Side-chain changes in a nanobody modelled against a Filifactor UspA domain

The starting design was a nanobody that lay across a helix and a neighbouring strand of its target, a UspA domain-containing protein from Filifactor. All structures and binding outcomes described here came from computational prediction rather than experiment.

Target sequence: MENIMVCVTGQMQCKRLLSYALDLQKDKEQEVYLVHVSVTENKNFTDSMDALEYLYDQAVKNGASLSVLKPKTTILDTLVDFIKKNHVVSVVMGETREAISENSMIERLKKKAKESDMEIEIHIVKK

Starting nanobody: EVQLVESGGGVVQPGGSLRLSCVASRINFRRSMMAWYRQTPGNQRDWLATITPEDNEFYADSVKGRFTVSRDNAKNTVYLQMNSLRPEDTALYYCRDFGSPYWGQGTLVTVSS

This is the structural model for those sequences.
């Protein structure tokens, strides 16, 4: 099945990105994964727990699945592993202010996915 | 309807260990985010630990290093291994499936001399 991944870095972009991914969904058997990569231990657990509950609620309300990943290596490798395991063909991401860093990450993501015999389409959603 | 049955509570001395279990039914357990909470009388439930469908574990600072959450998808069961127990860990312990508003009856843990 050709599935859709939504990468979120914060709560505020979640609704916008998820809505975009649902519009991409052409077959209700396509899974939509809301993915958050947690790069640090929570120093203020209450805020982090509220964030997780918010993301989970958004996913359930929209028929999507939440995945919270802890990178064992790099964020990029973690995303690629998820893409491969879950047959992701479309990746939805938010716009960042670091355009050079974003473009480099996009190119590296496509390259690493292709090294695993995967072709992915990356969608950048403006704020 | 979702059912959550906690067990494994009991009376233990300070420094002791207990392993709690929570059997969840009527949910898609493999895709569920499961968490443990505890509650003392007159207080809100406090979050302790969460385990994701990907087996990623998250802990509150108060229990990090002492408690370990795990899951067994074949048994629809989430576990909380509690080590180095302290009197302040005395509470009623609950599991939760984030996709459900239901709470079980809980299992009581008493840590006292």
């Amino acid at each position: 099945m050709e599935n859709i991944m939504v990468c979120v870095t914060g709560q505020m972009q979640c609704k916008r990105l998820l809505s975009y991914a649902l519009d991409l969904q052409k077959d209700k058997e396509q899974e939509v994964y809301l993915v958050h990569v947690s790069v640090t231990e929570n120093k203020n657990f209450t805020d982090s727990m509220d964030a997780l509950e918010y993301l989970y609620d958004q996913a359930v309300k929209n028929g999507a699945s939440l995945s919270v990943l802890k990178p064992k290596t790099t964020i990029l490798d973690t995303l690629v592993d998820f893409i491969k395991k879950n047959h992701v063909v479309s990746v939805v991401m938010g716009e960042t202010r670091e355009a050079i860093s974003e473009n480099s990450m996009i190119e590296r993501l496509k390259k690493k996915a292709k090294e695993s015999d995967m072709e992915i389409e990356i969608h950048i959603v403006k704020k | 309807e979702v059912q959550l049955v906690e067990s494994g509570g009991g009376v233990v001395q300070p420094g002791g260990s207990l392993r709690l279990s929570c059997v969840a039914s009527r949910i898609n357990f493999r895709r569920s985010m499961m968490a443990w909470y505890r509650q003392t009388p007159g207080n809100q439930r406090d979050w302790l630990a969460t385990i994701t469908p990907e087996d990623n574990e998250f802990y509150a600072d108060s229990v990090k290093g002492r408690f370990t959450v795990s899951r067994d998808n074949a048994k629809n069961t989430v576990y909380l291994q509690m080590n180095s127990l302290r009197p302040e860990d005395t509470a009623l312990y609950y599991c939760r499936d984030f996709g459900s508003p239901y709470w079980g009856q809980g299992t009581l843990v008493t840590v006292s001399s």

Residues are numbered consecutively along each chain, without an antibody numbering scheme, and belong to the nanobody unless marked as the target's. On the helix, F98 of CDR3 rested against target M49, E53 and Y56, while R96 formed a salt bridge with target E53. M33 of CDR1 met target Y56, and framework Y37 and W47 added support. CDR2 followed the strand into the next loop, from target S67 to K70. Each mutant was built on, and compared with, the best design so far, called the parent sequence.

The first mutant, F58V+F98N, was predicted to be harmful. F58 in CDR2 had lain against target S38, V68 and K70, and F98 against the helix. With both rings replaced by smaller groups, the model could not place the nanobody reliably. Lost nonpolar surface was a plausible cause, though neither change was tested alone.

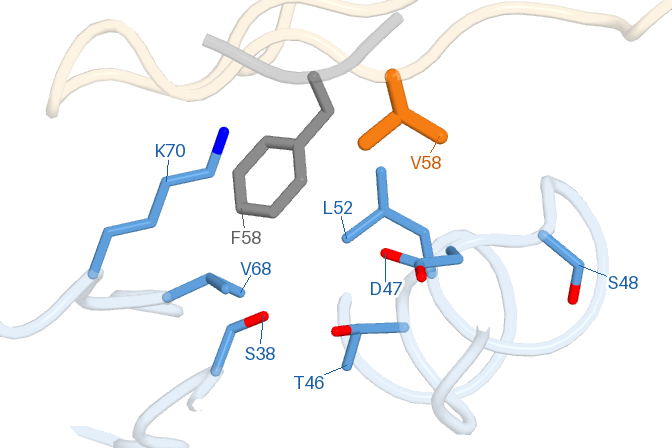
F58V near target S38, V68 and K70, with the old side chain in gray, the new one in orange and target residues in blue. Only one of the repeated predictions is pictured each time, with dashes for its possible hydrogen bonds; the text follows the consensus of the predictions, so the two can differ.

R96L+F98V, in CDR3, gave a poorer predicted binder with no dependable binding position. Leucine could not reproduce the salt bridge to target E53, and valine was probably too short to span target M49 and Y56. Either loss could have been responsible.

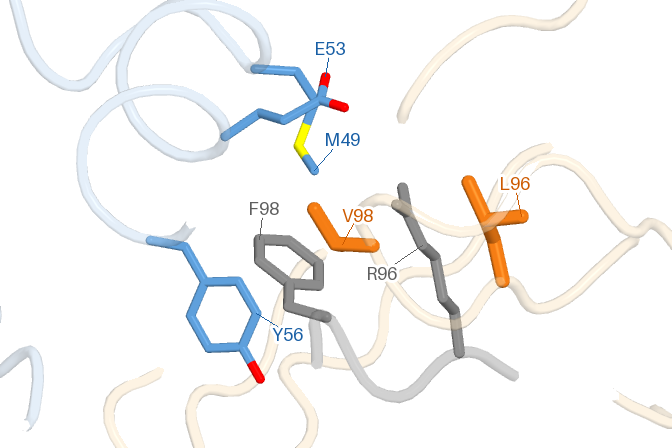
R96L+F98V beside target M49, E53 and Y56.

T50W was predicted to be harmful. The CDR2 threonine had only grazed target M49, and the tryptophan mutant had no well-defined pose. The much larger ring may not have fitted among the surrounding side chains of this parent sequence.

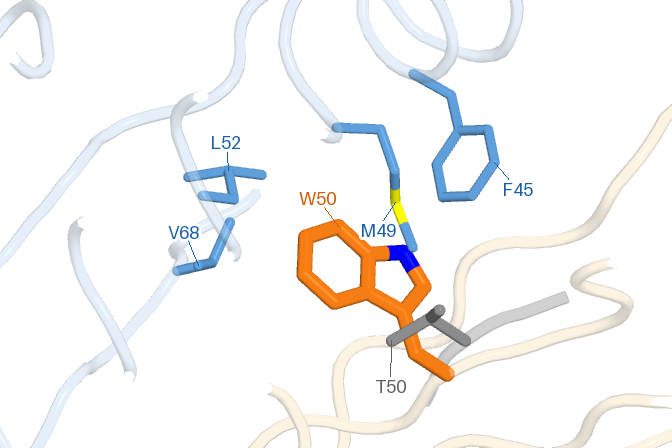
T50W with target F45, M49, L52 and V68.

N56L+F98R was predicted to be harmless, about level with the parent sequence, which was retained. In CDR2, leucine gave up the hydrogen bond from N56 to the backbone of target V68 but lay against target V68 and K70. R98 lost target M49, yet still covered target E53 and Y56 and formed a salt bridge with the glutamate. Its long side chain and charge may have compensated for the missing ring.

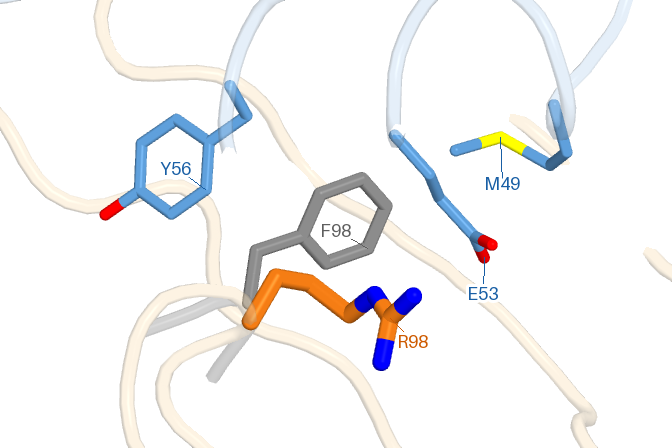
F98R alongside target M49, E53 and Y56.

N56R+F58Y produced a poorer predicted binder, whose placement was uncertain. Both original residues had touched target K70, so an arginine here might have met charge repulsion. The added hydroxyl of tyrosine could not be judged separately.

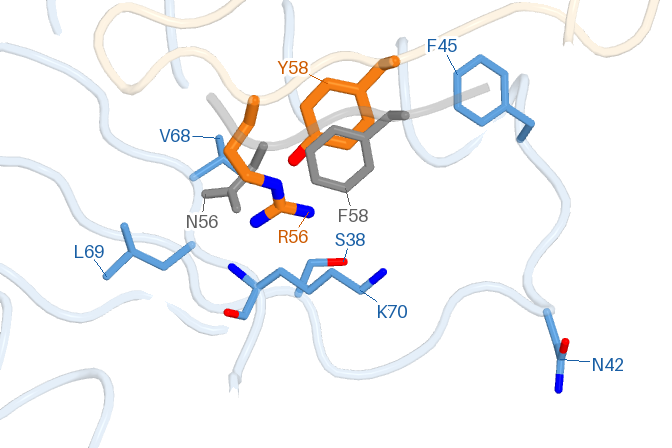
N56R+F58Y near target S38, V68, L69 and K70.

The CDR1 change R31Y was predicted to be harmful. Arginine had only brushed target S65, yet no convincing complex emerged without it. That faint contact did not explain the result, although tyrosine lacks arginine's flexibility and positive charge.

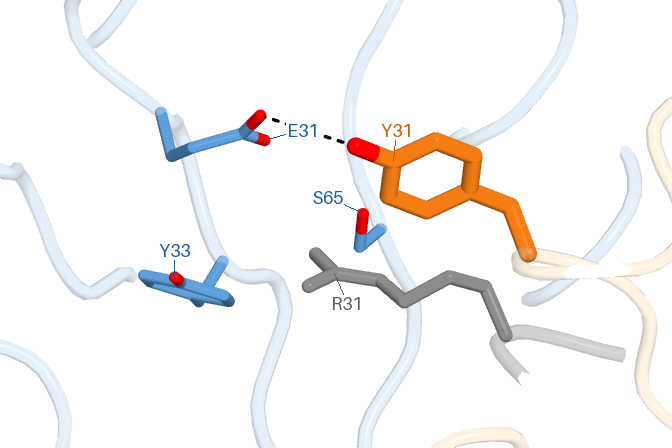
R31Y beside target E31, Y33 and S65.

M33F was predicted to be helpful and became the parent sequence. Methionine had reached only target Y56, whereas phenylalanine also met target L66 and V68, apparently filling a hydrophobic patch between helix and strand. R31 gained a hydrogen bond to target S67. The improvement came even though the salt bridge from R96 to target E53 was absent in this model.

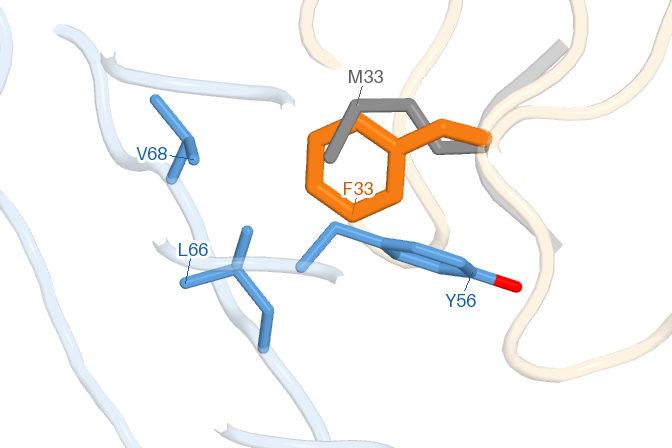
M33F with target Y56, L66 and V68.

T52D+F58P, in CDR2, made a better predicted binder, and both changes were carried forward. Aspartate, like threonine, only skirted target V68. Proline surrendered the remaining contact of F58, with target K70, and E54 and E57 lost hydrogen bonds to the target. Meanwhile, the F33 backbone gained a hydrogen bond to target Y56, and D97 settled against the same tyrosine. The pair may have shifted the fit toward the helix, and it showed that a ring like phenylalanine's was dispensable at position 58.

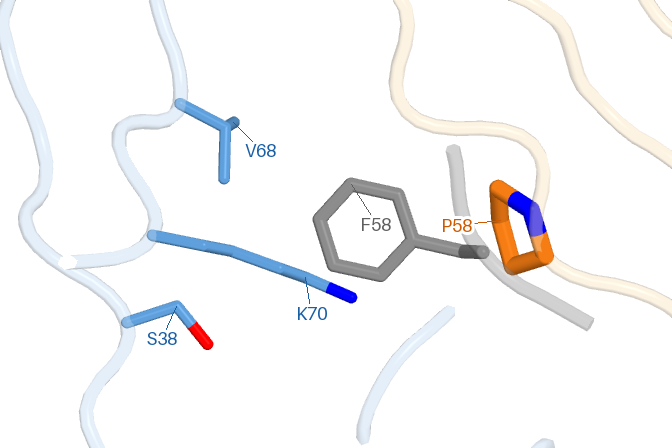
F58P near target S38, V68 and K70.

S32T+N56P was predicted to be very harmful, and the model found no trustworthy pose. S32 in CDR1 had been at the fringe of target Y56, while N56 had hydrogen-bonded to the backbone of target V68. Proline could not supply that bond and may have distorted CDR2, but crowding by threonine's extra methyl group was also possible.

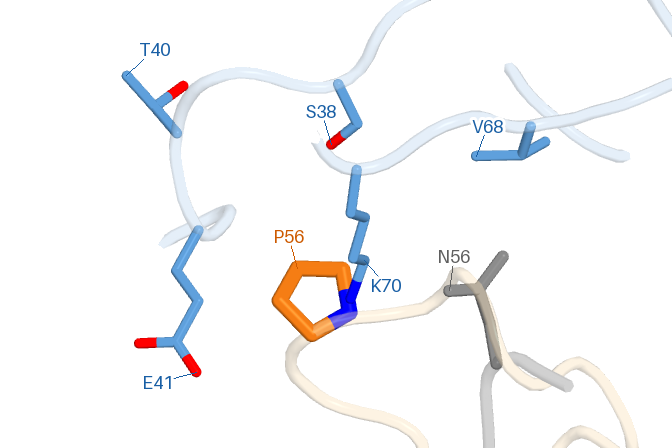
N56P superimposed on the earlier pose, near target V68 and K70.

D52S yielded a poorer predicted binder. Serine formed a hydrogen bond to the backbone of target V68, which aspartate had hardly reached, and E54 bonded there too. However, R31 no longer lay against target Y33 and S65, and F33 lost its backbone bond to target Y56. Gains in CDR2 seemed to have come at the expense of CDR1.

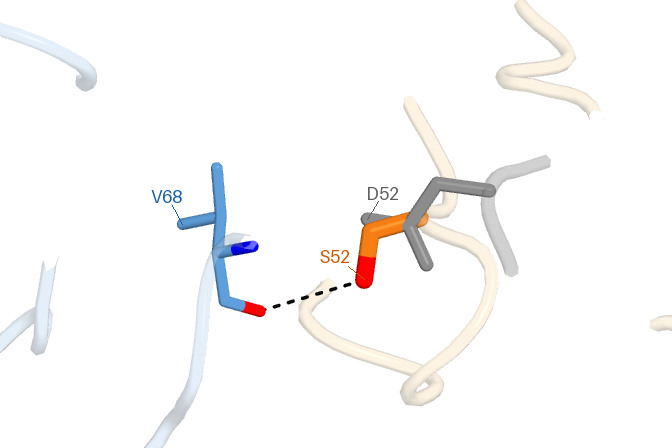
D52S next to target V68.

F98S was predicted to be severely harmful. The ring had by then spanned target M49, L52, E53 and Y56, and with serine the nanobody had no reliable position. This single change isolated the importance of residue 98. Together with the earlier asparagine, valine and arginine mutants, it suggested that the helix face needed a large side chain.

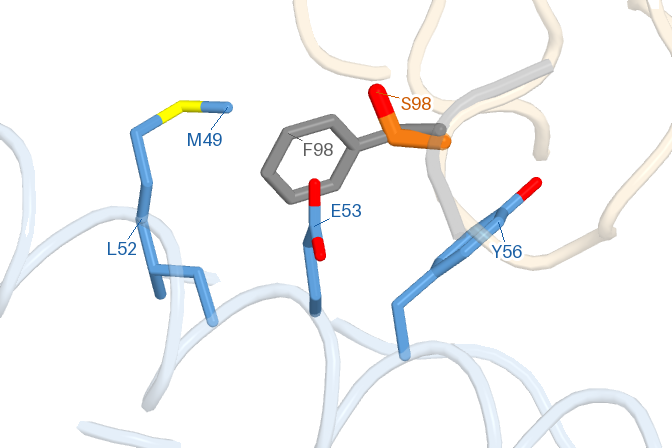
F98S overlaid on the earlier pose, with target M49, L52, E53 and Y56.

T50W, tried again on the current parent sequence, was predicted to be helpful and was kept. Threonine had made no lasting contact, whereas tryptophan lay against the nonpolar target M49 and L52, although W47 lost touch with target F45. The same change had been unfavourable before M33F and T52D+F58P, so those changes had presumably made room for the ring or altered its approach.

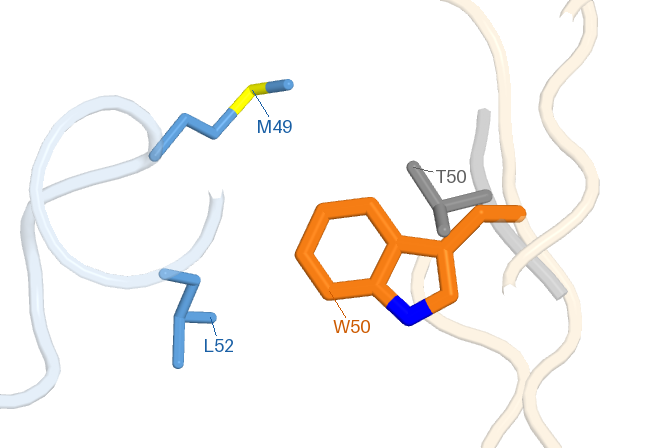
T50W beside target M49 and L52.

F33L+R96K gave a much poorer predicted binder that could not be positioned with confidence. F33 had bridged target Y56, L66 and V68, and R96 had regained its salt bridge to target E53. The replacements preserved hydrophobicity and charge but not the flat ring or the guanidinium group. Shape therefore seemed to matter at one or both sites.

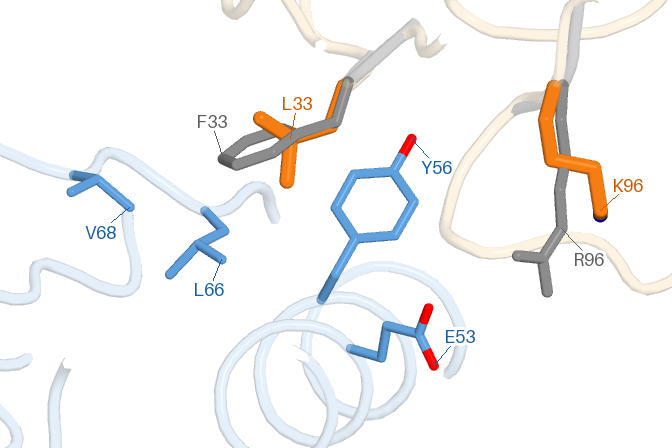
F33L+R96K placed on the earlier pose, with target E53, Y56, L66 and V68.

D55G was predicted to be helpful and entered the parent sequence. Neither residue at this CDR2 position made a persistent contact with the target, and W50 lost its contact with target M49, so the interface offered no explanation. Glycine may have eased the turn of the loop, or removed an unfavourable charge beside D52 and E54.

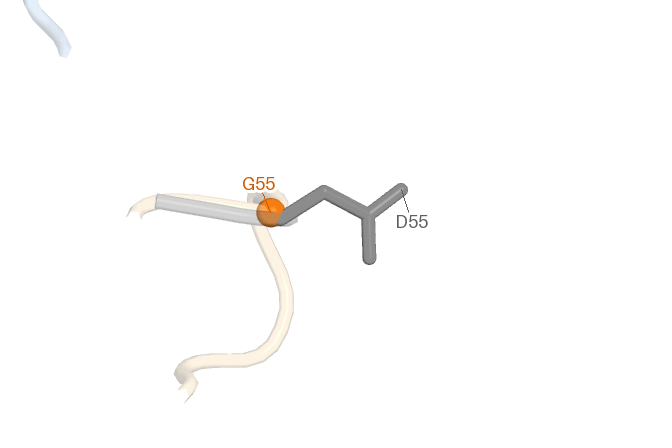
D55G, with no target residue near enough to be drawn.

W50Y+D97E was a better predicted binder, and both changes were adopted. Tyrosine rested on target M49, where tryptophan had been touching target L52. In CDR3, the longer glutamate preserved both the hydrogen bond and the close fit of aspartate with target Y56, while F33 lost its backbone bond to that residue. The fit along the helix may have improved, but neither change could be credited alone.

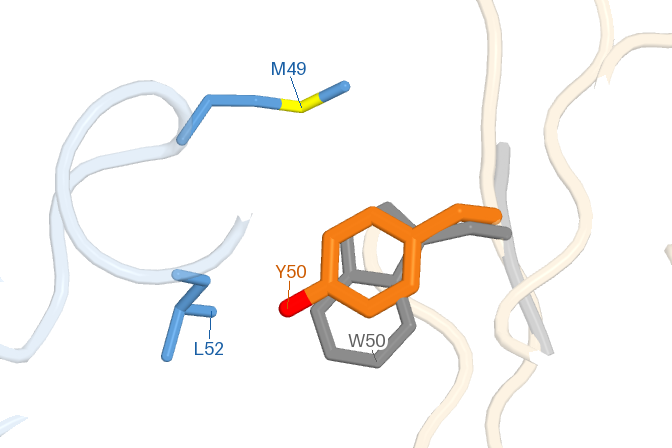
W50Y with target M49 and L52.

S32N was predicted to be strongly harmful. Asparagine made a hydrogen bond to target Y56, which serine had scarcely met, and Y50 gained contact with target L52. These additions did not account for the decline. Since the earlier mutant containing S32T had also fared badly, CDR1 may have needed a very small residue here.

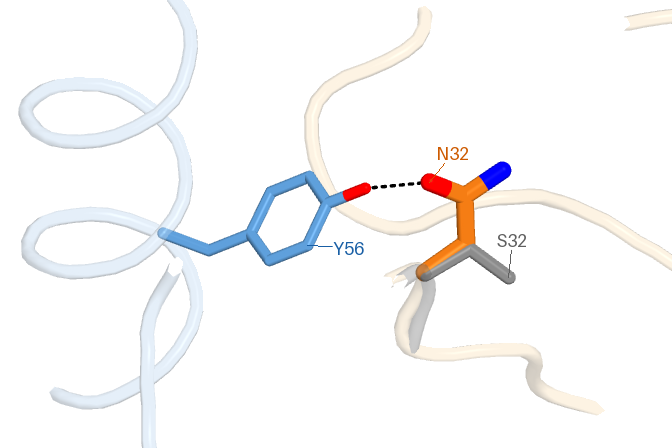
S32N next to target Y56.

N56G+G99A came out as a poorer predicted binder. Glycine at 56 lost the hydrogen bond to the backbone of target V68 and the contact with target K70. In CDR3, where G99 had only grazed target E53, alanine bonded to it through the backbone and touched target D57. E54 gained a salt bridge to target K85, but R31 left target Y33. The losses along the strands may have outweighed the gains, though the two changes were not separated.

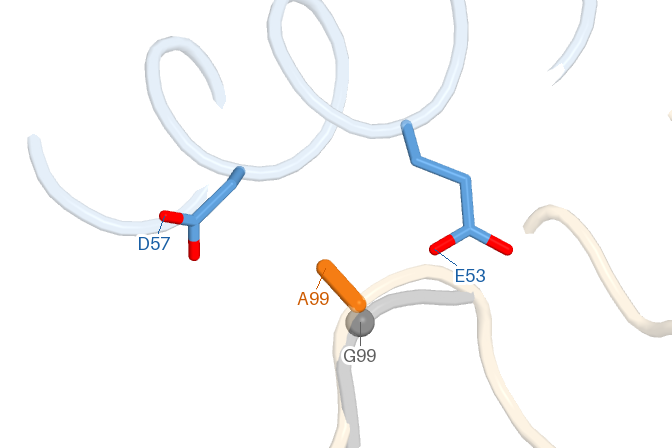
G99A near target E53 and D57.

R31K was predicted to be harmful. Arginine had come to lie against target Y33 and S65, hydrogen-bonding to target S65, S67 and the backbone of target L66. Lysine kept only a contact with target S65. As the charge was unchanged, the loss pointed to the broad guanidinium group and its several donors, which tyrosine had also lacked.

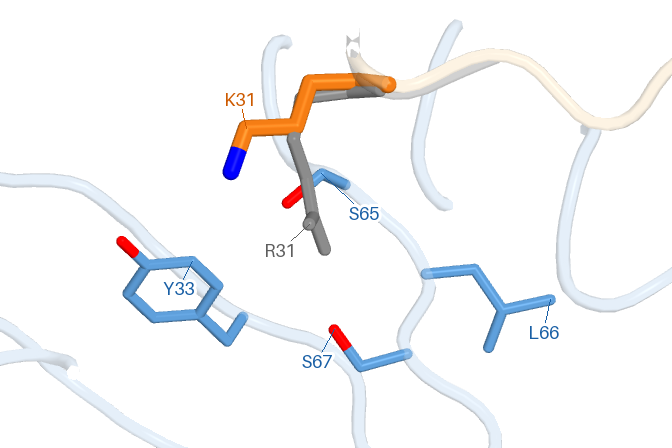
R31K with target Y33, S65, L66 and S67.

The best design was the one formed by W50Y+D97E. It differed from the start by M33F+T50Y+T52D+D55G+F58P+D97E and was a far better predicted binder, with a confidently modelled interface.

Final nanobody: EVQLVESGGGVVQPGGSLRLSCVASRINFRRSFMAWYRQTPGNQRDWLAYIDPEGNEPYADSVKGRFTVSRDNAKNTVYLQMNSLRPEDTALYYCREFGSPYWGQGTLVTVSS

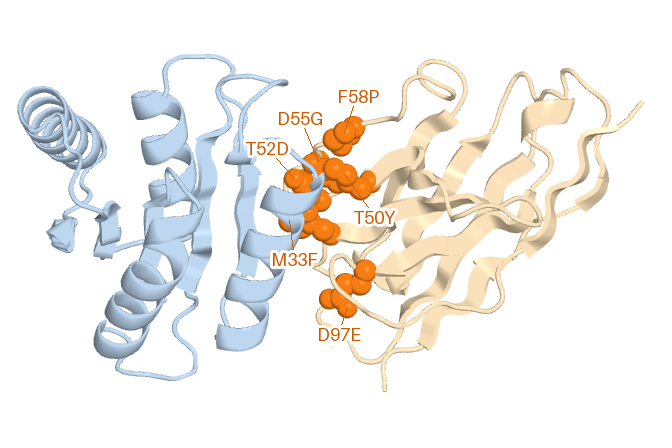
The final complex, with the target in pale blue, the nanobody in pale orange and side chains that differ from the start as orange spheres.

Overall, the predictions favoured nonpolar cover for the target helix and hydrogen bonds along the adjacent strand. Aromatic rings carried the helix side: F98 across target M49, L52, E53 and Y56, F33 between target Y56, L66 and V68, and W47 and Y50 at target M49. Bulk at position 50 helped only after other changes. R96 paired with target E53, and an acidic residue at 97 bonded to target Y56. On the strand, the predictions favoured arginine at 31 for target S65 to S67, with E54 bonding to target S67 and N56 to the backbone of target V68, although leucine at 56 was tolerated alongside F98R. D52, G55 and P58 suited the design with little direct contact.

The predictions argued against small side chains at 98, lysine or tyrosine at 31, enlarging S32 and serine at 52. Replacing F33 or R96, or putting proline, glycine or arginine at 56, was disfavoured less certainly, since the unfavourable mutants all carried paired changes. An added hydrogen bond was not in itself a sign of better predicted binding.